The target is a YegP family protein from Ruminococcus flavefaciens, possibly just one domain of it. Its site combines β-strands and loops from both ends of the chain, and the binder is a 112-residue nanobody (VHH).

Target sequence: MPLYYFTINNTNGTFNIVLKKNNCEVIARSEDKIRGDINTVKEDINEVASSKSKERFEIYTDKSGNYRFRLKRGNGEVLLVSEPFANRGVLEEVIDEIVSTVPDVYVIRRKEDGSVFTEEYQRFFPV

Starting nanobody: EVQLVESGGGLVQAGGSLRLSCVASGITFKNGLMAWYRQPPGNERDWVATIIVRNTFYADSVKGRFTVSRDNAKNTLYLQMNSLEPEDTATYYCWDELNKIWGQGTLVTVSS

A model of the two together, with the target as the first chain:
């Protein structure tokens, strides 16, 4: 019953991560493109999903007065920053839903020749 | 050029069924994220269903009545709509997440 899923978008050897609701709404995204080993990113995402803990979420108010969360890696680095929320309660409900489910993870690739996109999907299970 | 073309809309009585199709050209969406949205007259575009690989998700208002599916060999996305209600009246659009494109829409009218 995943209400949320992560996509790891690969464009010519760089990655960005997006957390989405099942209606395709973007909830959070990485601020910078990530180079390196995709499996390390998958492990970070799987640990967030499996921990069932809100410890890695930091809520703050942005410059416009909207609420946001940062999702942190095990080492404290920021993995994702959420889109703005006008209502803190709604943001907190979203965080509760993320930690209570096991989000699916999908890897999206674009071929180097710029042609048709090939996608590989991987689902992480709790436990 | 990338295009999505919906078809299969029409007038149907409440309780009836329709199957919508969305044919993609200029792309191969092989297991990618595709979605159906609808825009009721005078209202905003609402999410209906998503398919990514073989996983499907539905808005609460259509769950159990609508089924999204795809045929990768035909580059076609389907929406099977059963037990239609007047509130399902809308223009239905398909959405391709990778290319960020909409189809032109197909009108479904459900009469009571």
């Amino acid at each position: 019953m995943p209400l949320y899923y992560f996509t790891i978008n690969n464009t010519n050897g760089t990655f960005n991560i997006v957390l989405k609701k099942n209606n395709c709404e973007v909830i959070a995204r990485s601020e910078d493109k990530i180079r390196g080993d995709i499996n390390t990113v998958k492990e970070d995402i799987n640990e967030v999903a499996s921990s069932k803990s809100k410890e890695r979420f930091e809520i703050y108010t942005d410059k416009s007065g909207n609420y946001r969360f940062r999702l942190k890696r095990g080492n404290g680095e920021v993995l994702l920053v959420s889109e703005p929320f006008a209502n803190r309660g709604v943001l907190e409900e979203v965080i509760d839903e993320i930690v209570s489910t096991v989000p699916d993870v999908y890897v999206i690739r674009r071929k180097e020749d710029g042609s048709v996109f090939t996608e590989e999907y991987q689902r992480f299970f709790p436990v | 050029e990338v295009q999505l073309v919906e078809s299969g809309g029409g007038l149907v009585q409440a309780g009836g069924s329709l199957r919508l199709s969305c044919v993609a050209s200029g792309i191969t969406f092989k297991n990618g994220l595709m979605a159906w949205y609808r825009q009721p007259p005078g209202n905003e575009r609402d999410w209906v269903a998503t398919i990514i690989v073989r996983n499907t998700f539905y808005a609460d208002s259509v769950k159990g009545r609508f089924t999204v599916s795809r045929d990768n060999a035909k580059n076609t996305l389907y929406l099977q709509m059963n037990s239609l209600e007047p509130e399902d009246t809308a223009t239905y659009y398909c959405w391709d997440e990778l290319n960020k494109i909409w189809g032109q829409g197909t009108l479904v009218t459900v009469s009571s």

All structures and binding outcomes here come from computation, not measurement. Numbering runs sequentially along each chain, without an antibody scheme. Each candidate is made from the best design so far, the working design, and compared with it.

In the starting model, the binder's CDR1 rests Leu33 against target Tyr5 and Cys24. CDR2 and the framework residues Tyr37 and Trp47 meet the target's Asn22 to Cys24 loop, and CDR2 also reaches target Tyr106. In CDR3, Glu97 forms a salt bridge with target Lys20 and Leu98 lies against target Arg110.

The first candidate combines L33G, A35I and T50L, and predicted binding is much weaker. The model cannot place it reliably, so only the old contacts are known. Glycine removes the side chain that covered target Tyr5 and Cys24, and leucine lacks the hydroxyl that lets binder Thr50 hydrogen bond to the target's Asn22 backbone. Isoleucine adds bulk where binder Ala35 only grazed target Cys24. Any of these could be responsible.

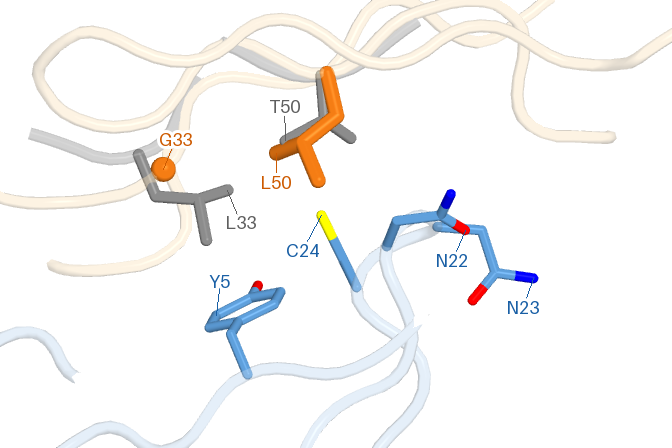
T50L and L33G overlaid on the earlier pose near target Tyr5, Asn22 and Cys24, with old side chains gray, new ones orange and target residues blue. Only one of the repeated predictions is pictured each time, with dashes for its possible hydrogen bonds; the discussion ignores those that don't recur across predictions.

With L33F, I52Y and F57L, the nanobody is far less likely to bind, by the model. No dependable pose emerges. Larger rings replace binder Leu33 and Ile52, which lay against target Tyr5 and Tyr106 respectively, while the ring on target Asn22 is removed. Crowding is possible, but the substitutions cannot be judged separately.

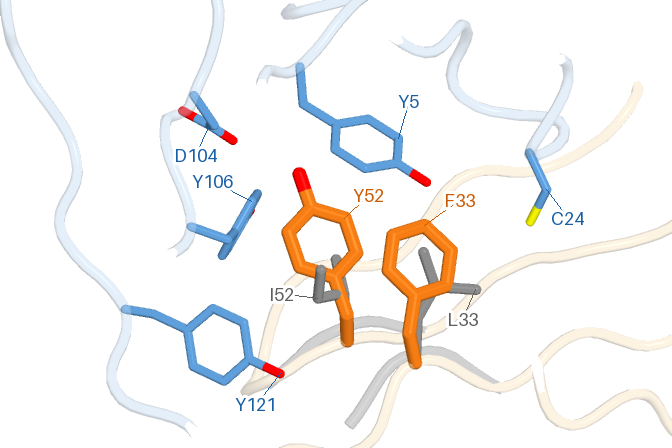
I52Y and L33F overlaid on the earlier pose near target Tyr5, Cys24 and Tyr106.

Next come I52F, V53E and L98F, and predicted binding is reduced. Binder Ile52 and Val53 both touched target Tyr106, and Leu98 touched target Arg110. Adding bulk and a charge at these compact, nonpolar contacts may spoil the fit, although the pose is too uncertain to tell.

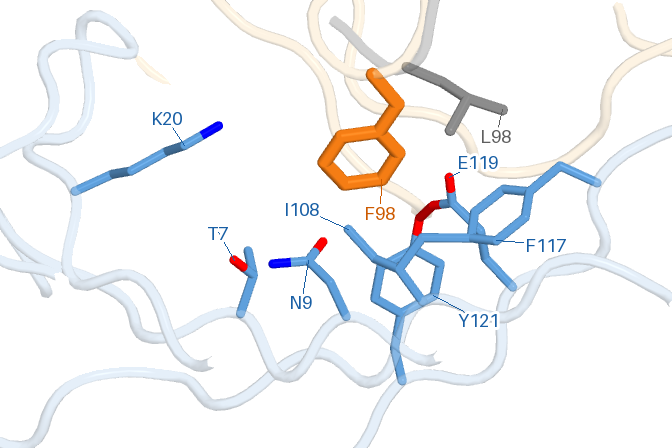
L98F overlaid on the earlier pose near target Lys20, Ile108 and Glu119.

The candidate with L33I, T50I and E97Q has much weaker predicted binding. The substitutions look conservative, but isoleucine cannot make the binder's Thr50 hydrogen bond, and glutamine cannot form a salt bridge with target Lys20. Branching also changes at position 33. With no trustworthy pose, these remain possible explanations.

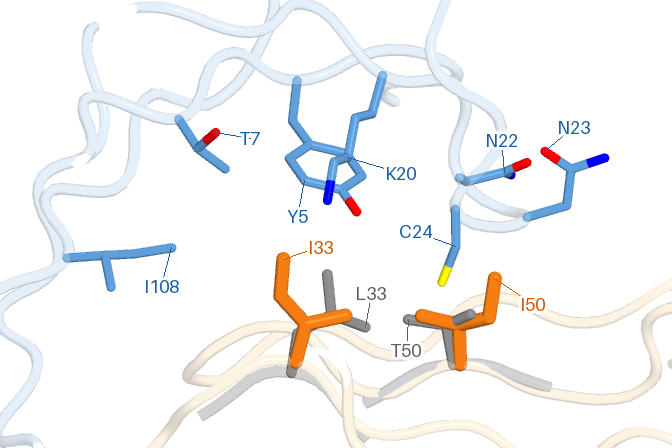
L33I and T50I overlaid on the earlier pose near target Tyr5, Asn22 and Cys24.

N55L is tried alone, and predicted binding is sharply reduced. Binder Asn55 hydrogen bonded to target Tyr106, which the similarly sized leucine cannot do. The model finds no settled pose, suggesting that the starting design needs a polar group here.

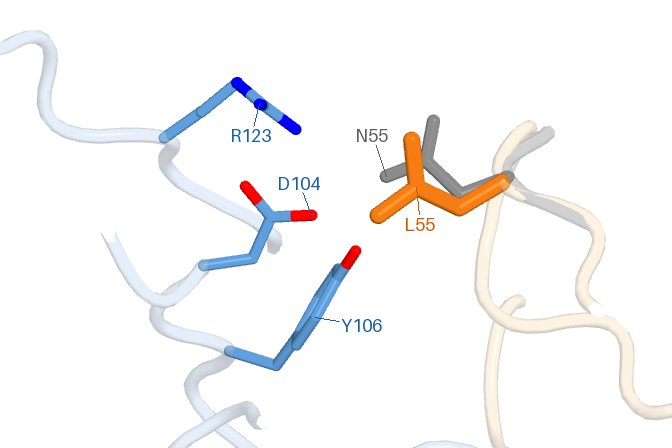
N55L overlaid on the earlier pose near target Asp104, Tyr106 and Arg123.

For L33R, T50S and F57T, the model rates binding as far less likely. Arginine brings a charge to the nonpolar contact with target Tyr5 and Cys24, serine drops threonine's methyl group, and the ring against target Asn22 disappears. Lost nonpolar contact is a plausible cause, but no reliable pose confirms it. The starting nanobody remains the working design.

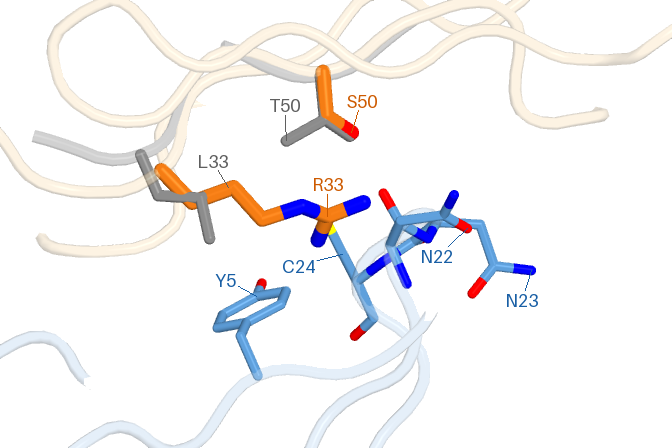
L33R and T50S overlaid on the earlier pose near target Tyr5, Asn22 and Cys24.

N31Y is tried alone, and predicted binding is improved. Binder Asn31 had no consistent contact, whereas tyrosine lies against target Glu119 and Tyr121. A broad ring can cover both an aromatic neighbor and the hydrocarbon stem of a glutamate.

The pose also shifts. Binder Glu97 reaches target Cys24, the Leu98 backbone hydrogen bonds to target Arg110, and Asn99 bonds to the target's Val116 backbone. Binder Leu33 and Thr50 leave Cys24, and Asn55 loses its bond to target Tyr106, so that bond is dispensable in this pose. The gain may reflect the whole rearrangement, and Tyr31 joins the working design.

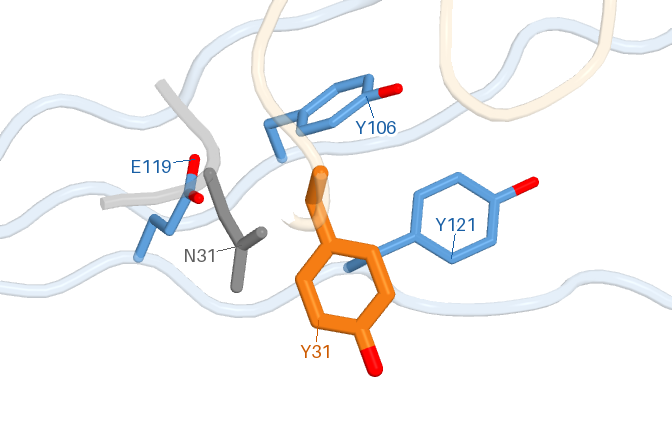
N31Y beside target Tyr106, Glu119 and Tyr121.

With L33F on this background, predicted binding is stronger. Leucine touched only target Tyr5, while phenylalanine spans Tyr5 and Tyr106, and binder Leu98 picks up target Ile108. A larger flat side chain seems to suit these tyrosines. Phe33 is kept, even though it appeared in an earlier losing combination, where both its companions and the background differed.

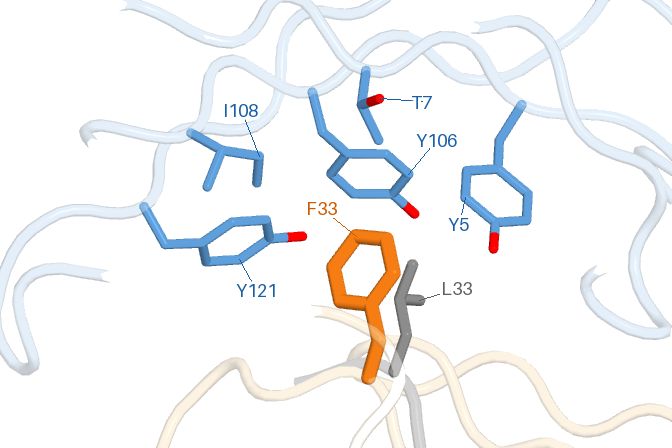
L33F beside target Tyr5, Tyr106 and Ile108.

F33N follows, and the candidate is much less likely to bind, by the model. The ring spanning target Tyr5 and Tyr106 becomes a small amide, and the model no longer settles on a pose. This position probably needs substantial nonpolar surface.

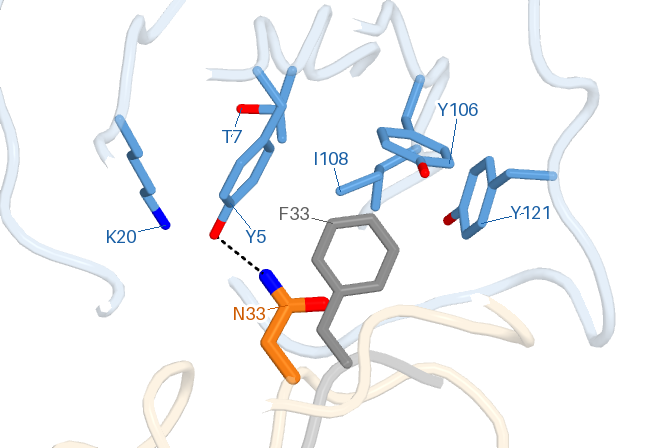
F33N with target Tyr5, Lys20 and Tyr106.

Combining F33W, F57H and L98G gives improved predicted binding. Tryptophan keeps target Tyr5 and, in place of Tyr106, reaches target Lys20, Lys21, Asn22 and Cys24. Histidine retains the old ring's contacts with target Met1 and Asn22 and adds hydrogen bonds to Tyr5 and Asn22. Glycine gives up target Ile108 and Val116, but keeps the bond to Arg110, which needs only backbone. Binder Asn55 switches its hydrogen bond from target Asp104 to Tyr5. All three substitutions enter the working design, with their individual contributions unresolved.

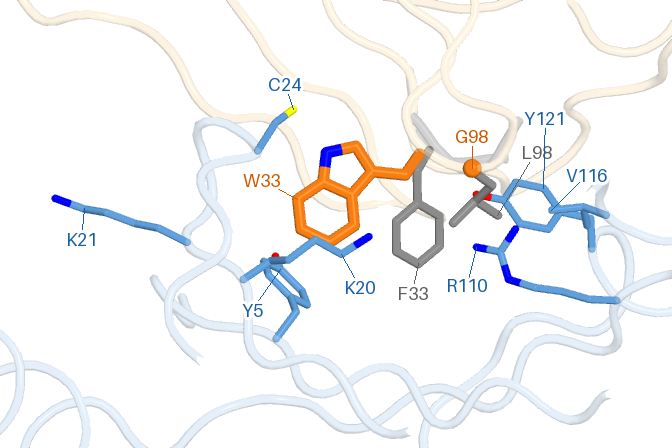
F33W and L98G with target Tyr5, Lys20, Cys24 and Arg110.

W33F reverses just one of those substitutions, and predicted binding is greatly reduced. Phenylalanine touches target Tyr5, Cys24 and Tyr106, but misses the Lys20 to Asn22 stretch. This isolates tryptophan's value in the current background, probably because its larger indole bridges Tyr5 and that stretch. Trp33 stays.

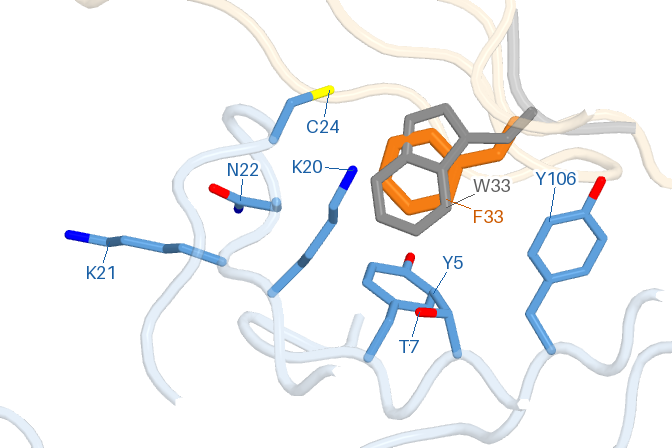
W33F among target Tyr5, Lys20, Asn22, Cys24 and Tyr106.

The next candidate carries N55Y, H57F and G98L, and is more likely to bind, by the model. Tyr55 trades asparagine's hydrogen bond to target Tyr5 for contact with target Met1 and Pro2. Phe57 gives up histidine's hydrogen bonds but adds target Leu3 to Met1 and Asn22, and Leu98 meets target Tyr106 while keeping its backbone bond to Arg110. Binder Trp33 also gains Tyr106, the Gly32 backbone bonds to it, and Tyr31 extends to target Glu120.

Covering the target's nonpolar N-terminus may outweigh the lost hydrogen bonds, although no single substitution can take the credit. This becomes the working design, with positions 57 and 98 back at their starting residues.

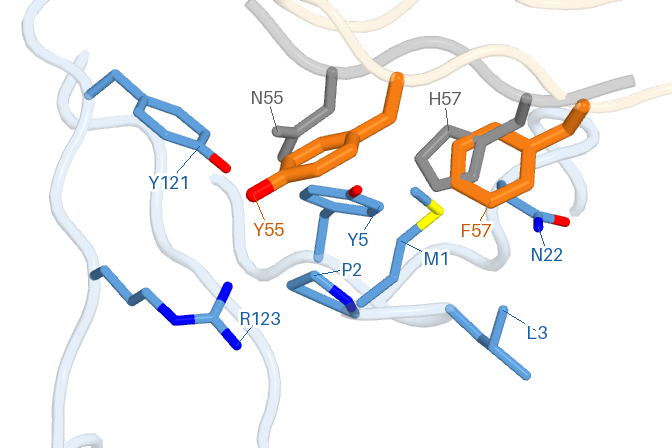
H57F and N55Y with target Met1, Pro2, Leu3 and Asn22.

With Y55M, F57A and N99R, predicted binding is weaker. Methionine still touches target Met1 and Pro2, but alanine keeps only Met1, losing Leu3 and Asn22. Arginine exchanges the hydrogen bond to the target's Val116 backbone for a salt bridge with target Glu119. Meanwhile, the binder's Tyr31 and Gly32 backbones lose their bonds to Glu119, and Ile52 moves from target Asn22 to Met1. The salt bridge and other new contacts apparently fail to cover these losses.

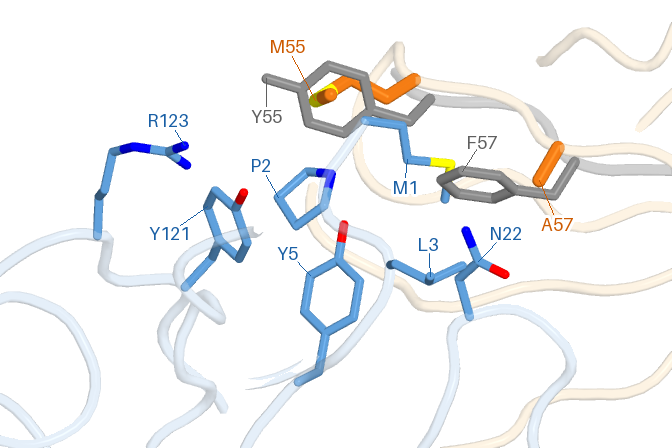
Y55M and F57A with target Met1, Pro2, Leu3 and Asn22.

Y31R, A35E and L98F together leave predicted binding much weaker. Arginine might seem a good partner for target Glu119 and Glu120, but it removes the ring lying across them and Tyr121. Glutamate puts a charge near target Cys24, and phenylalanine enlarges the residue on target Tyr106. The pose is too uncertain to single out a cause.

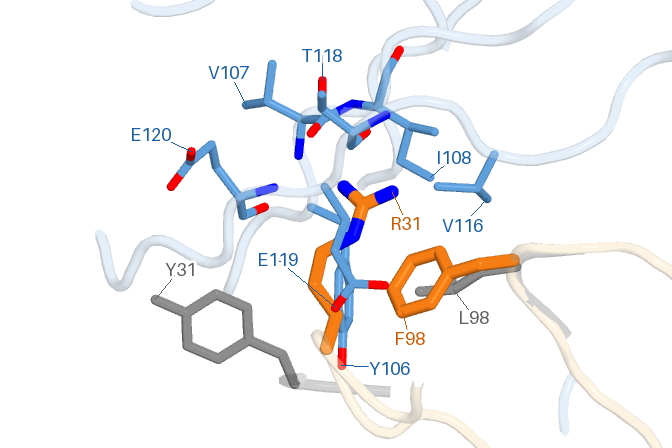
L98F and Y31R overlaid on the earlier pose near target Tyr106, Ile108, Glu119 and Glu120.

The candidate with Y55N, F57R and N99Y is far less likely to bind, by the model, and has no reliable pose. Both rings over target Met1, Pro2 and Leu3 become polar side chains, and a bulky ring replaces the amide that bonded to the target's Val116 backbone. Asn55 served in earlier working designs, so it cannot simply be blamed.

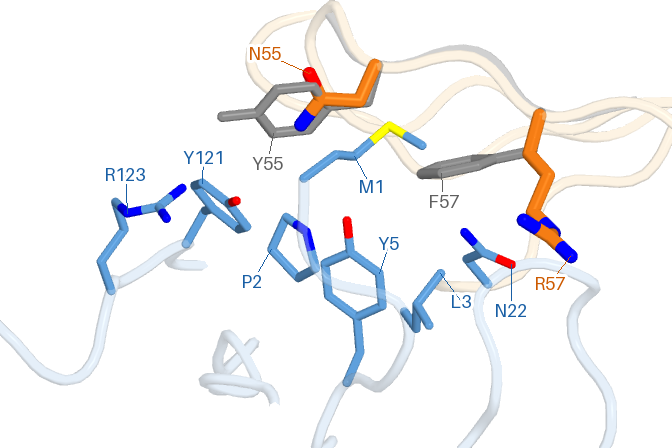
F57R and Y55N with target Met1, Pro2, Leu3 and Asn22.

T50Q is tried alone, and predicted binding drops steeply. Glutamine keeps the hydrogen bond to the target's Asn22 backbone but loses threonine's close fit against that residue. Binder Trp47 gains target Cys24, yet Trp33 loses it, Ile52 leaves Asn22, and Tyr37 loses its bond to the target's Asn23 backbone. The longer side chain probably disturbs how this loop sits, so preserving the hydrogen bond is not enough.

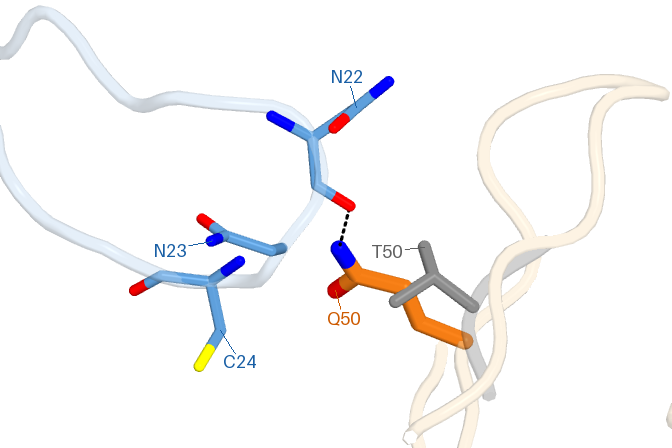
T50Q beside target Asn22, Asn23 and Cys24.

With Y55M alone, predicted binding is much weaker. The model cannot place the binder with confidence once a flexible chain replaces the ring on target Met1 and Pro2. Tyrosine's rigid shape or its hydroxyl may matter, since leucine also fared badly here. The contacts do not explain why this loss exceeds that of the earlier combination containing Y55M.

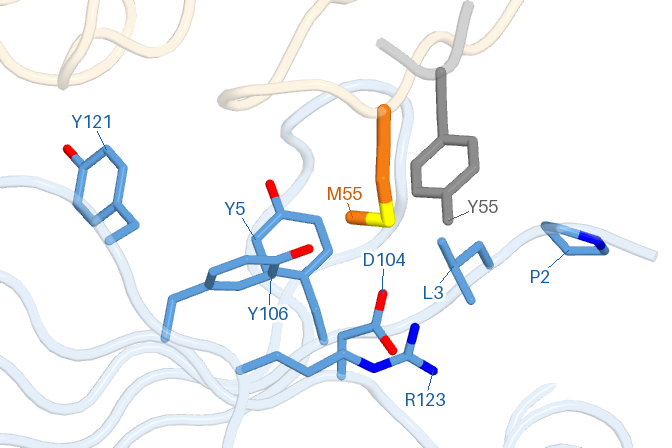
Y55M with target Pro2, Leu3, Tyr5 and Tyr106.

For Y31N, W33L and F57S, predicted binding is greatly reduced. Asn31 keeps only a touch on target Glu119, Leu33 holds target Tyr5 and Tyr106 but loses Lys20 and Cys24, and Ser57 merely brushes target Asn22. The binder's Gly32 backbone also loses its bonds to Tyr106 and Glu119. New contacts from binder Glu97 to Tyr5 and Leu98 to Glu119 seem a poor exchange for the missing rings.

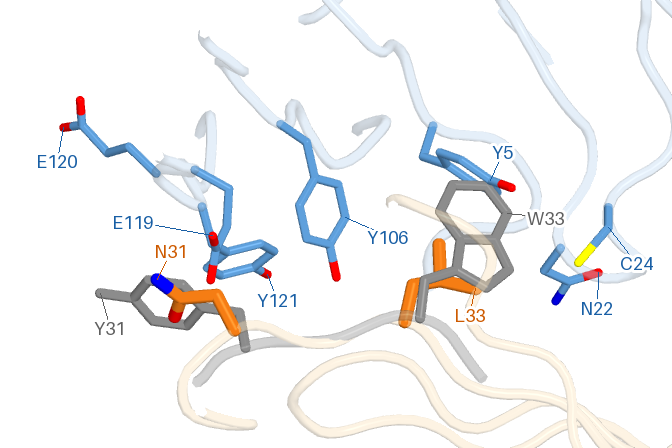
W33L and Y31N with target Tyr5, Cys24, Tyr106, Glu119 and Tyr121.

The best design overall is the working design produced by N55Y, H57F and G98L. It differs from the start by N31Y, L33W and N55Y, has a confidently modelled interface, and has much stronger predicted binding.

Final nanobody: EVQLVESGGGLVQAGGSLRLSCVASGITFKYGWMAWYRQPPGNERDWVATIIVRYTFYADSVKGRFTVSRDNAKNTLYLQMNSLEPEDTATYYCWDELNKIWGQGTLVTVSS

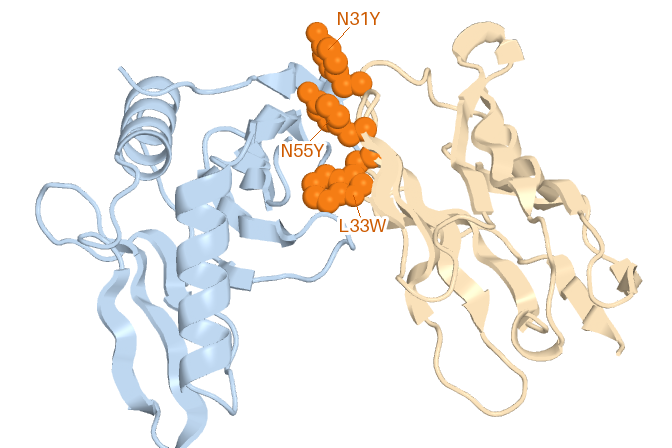
The whole final complex, with the target pale blue, the binder pale orange and side chains that differ from the start as orange spheres.

Against this target, the predictions favor aromatic side chains on neighboring patches. Binder position 31 prefers tyrosine across target Glu119 to Tyr121, position 33 prefers tryptophan spanning target Tyr5, Lys20, Cys24 and Tyr106, and position 55 prefers tyrosine on target Met1 and Pro2. Each is supported by a single-substitution comparison. Every working design also has a ring at 57 beside target Asn22, although that position was never changed alone.

Around these, the predictions favor keeping compact Thr50 on the target's Asn22 backbone. The best model also retains binder Tyr37 bonded to the target's Asn23 backbone, Ile52 against target Tyr5 and Tyr106, Glu97 paired with target Lys20, the backbone at 98 bonded to target Arg110, and Asn99 bonded to the target's Val116 backbone. The clearest things to avoid are a smaller or polar residue at 33, a long one at 50, and leucine or methionine at 55. New charges at the interface deserve caution too, since every candidate introducing one had weaker predicted binding, though always alongside other substitutions.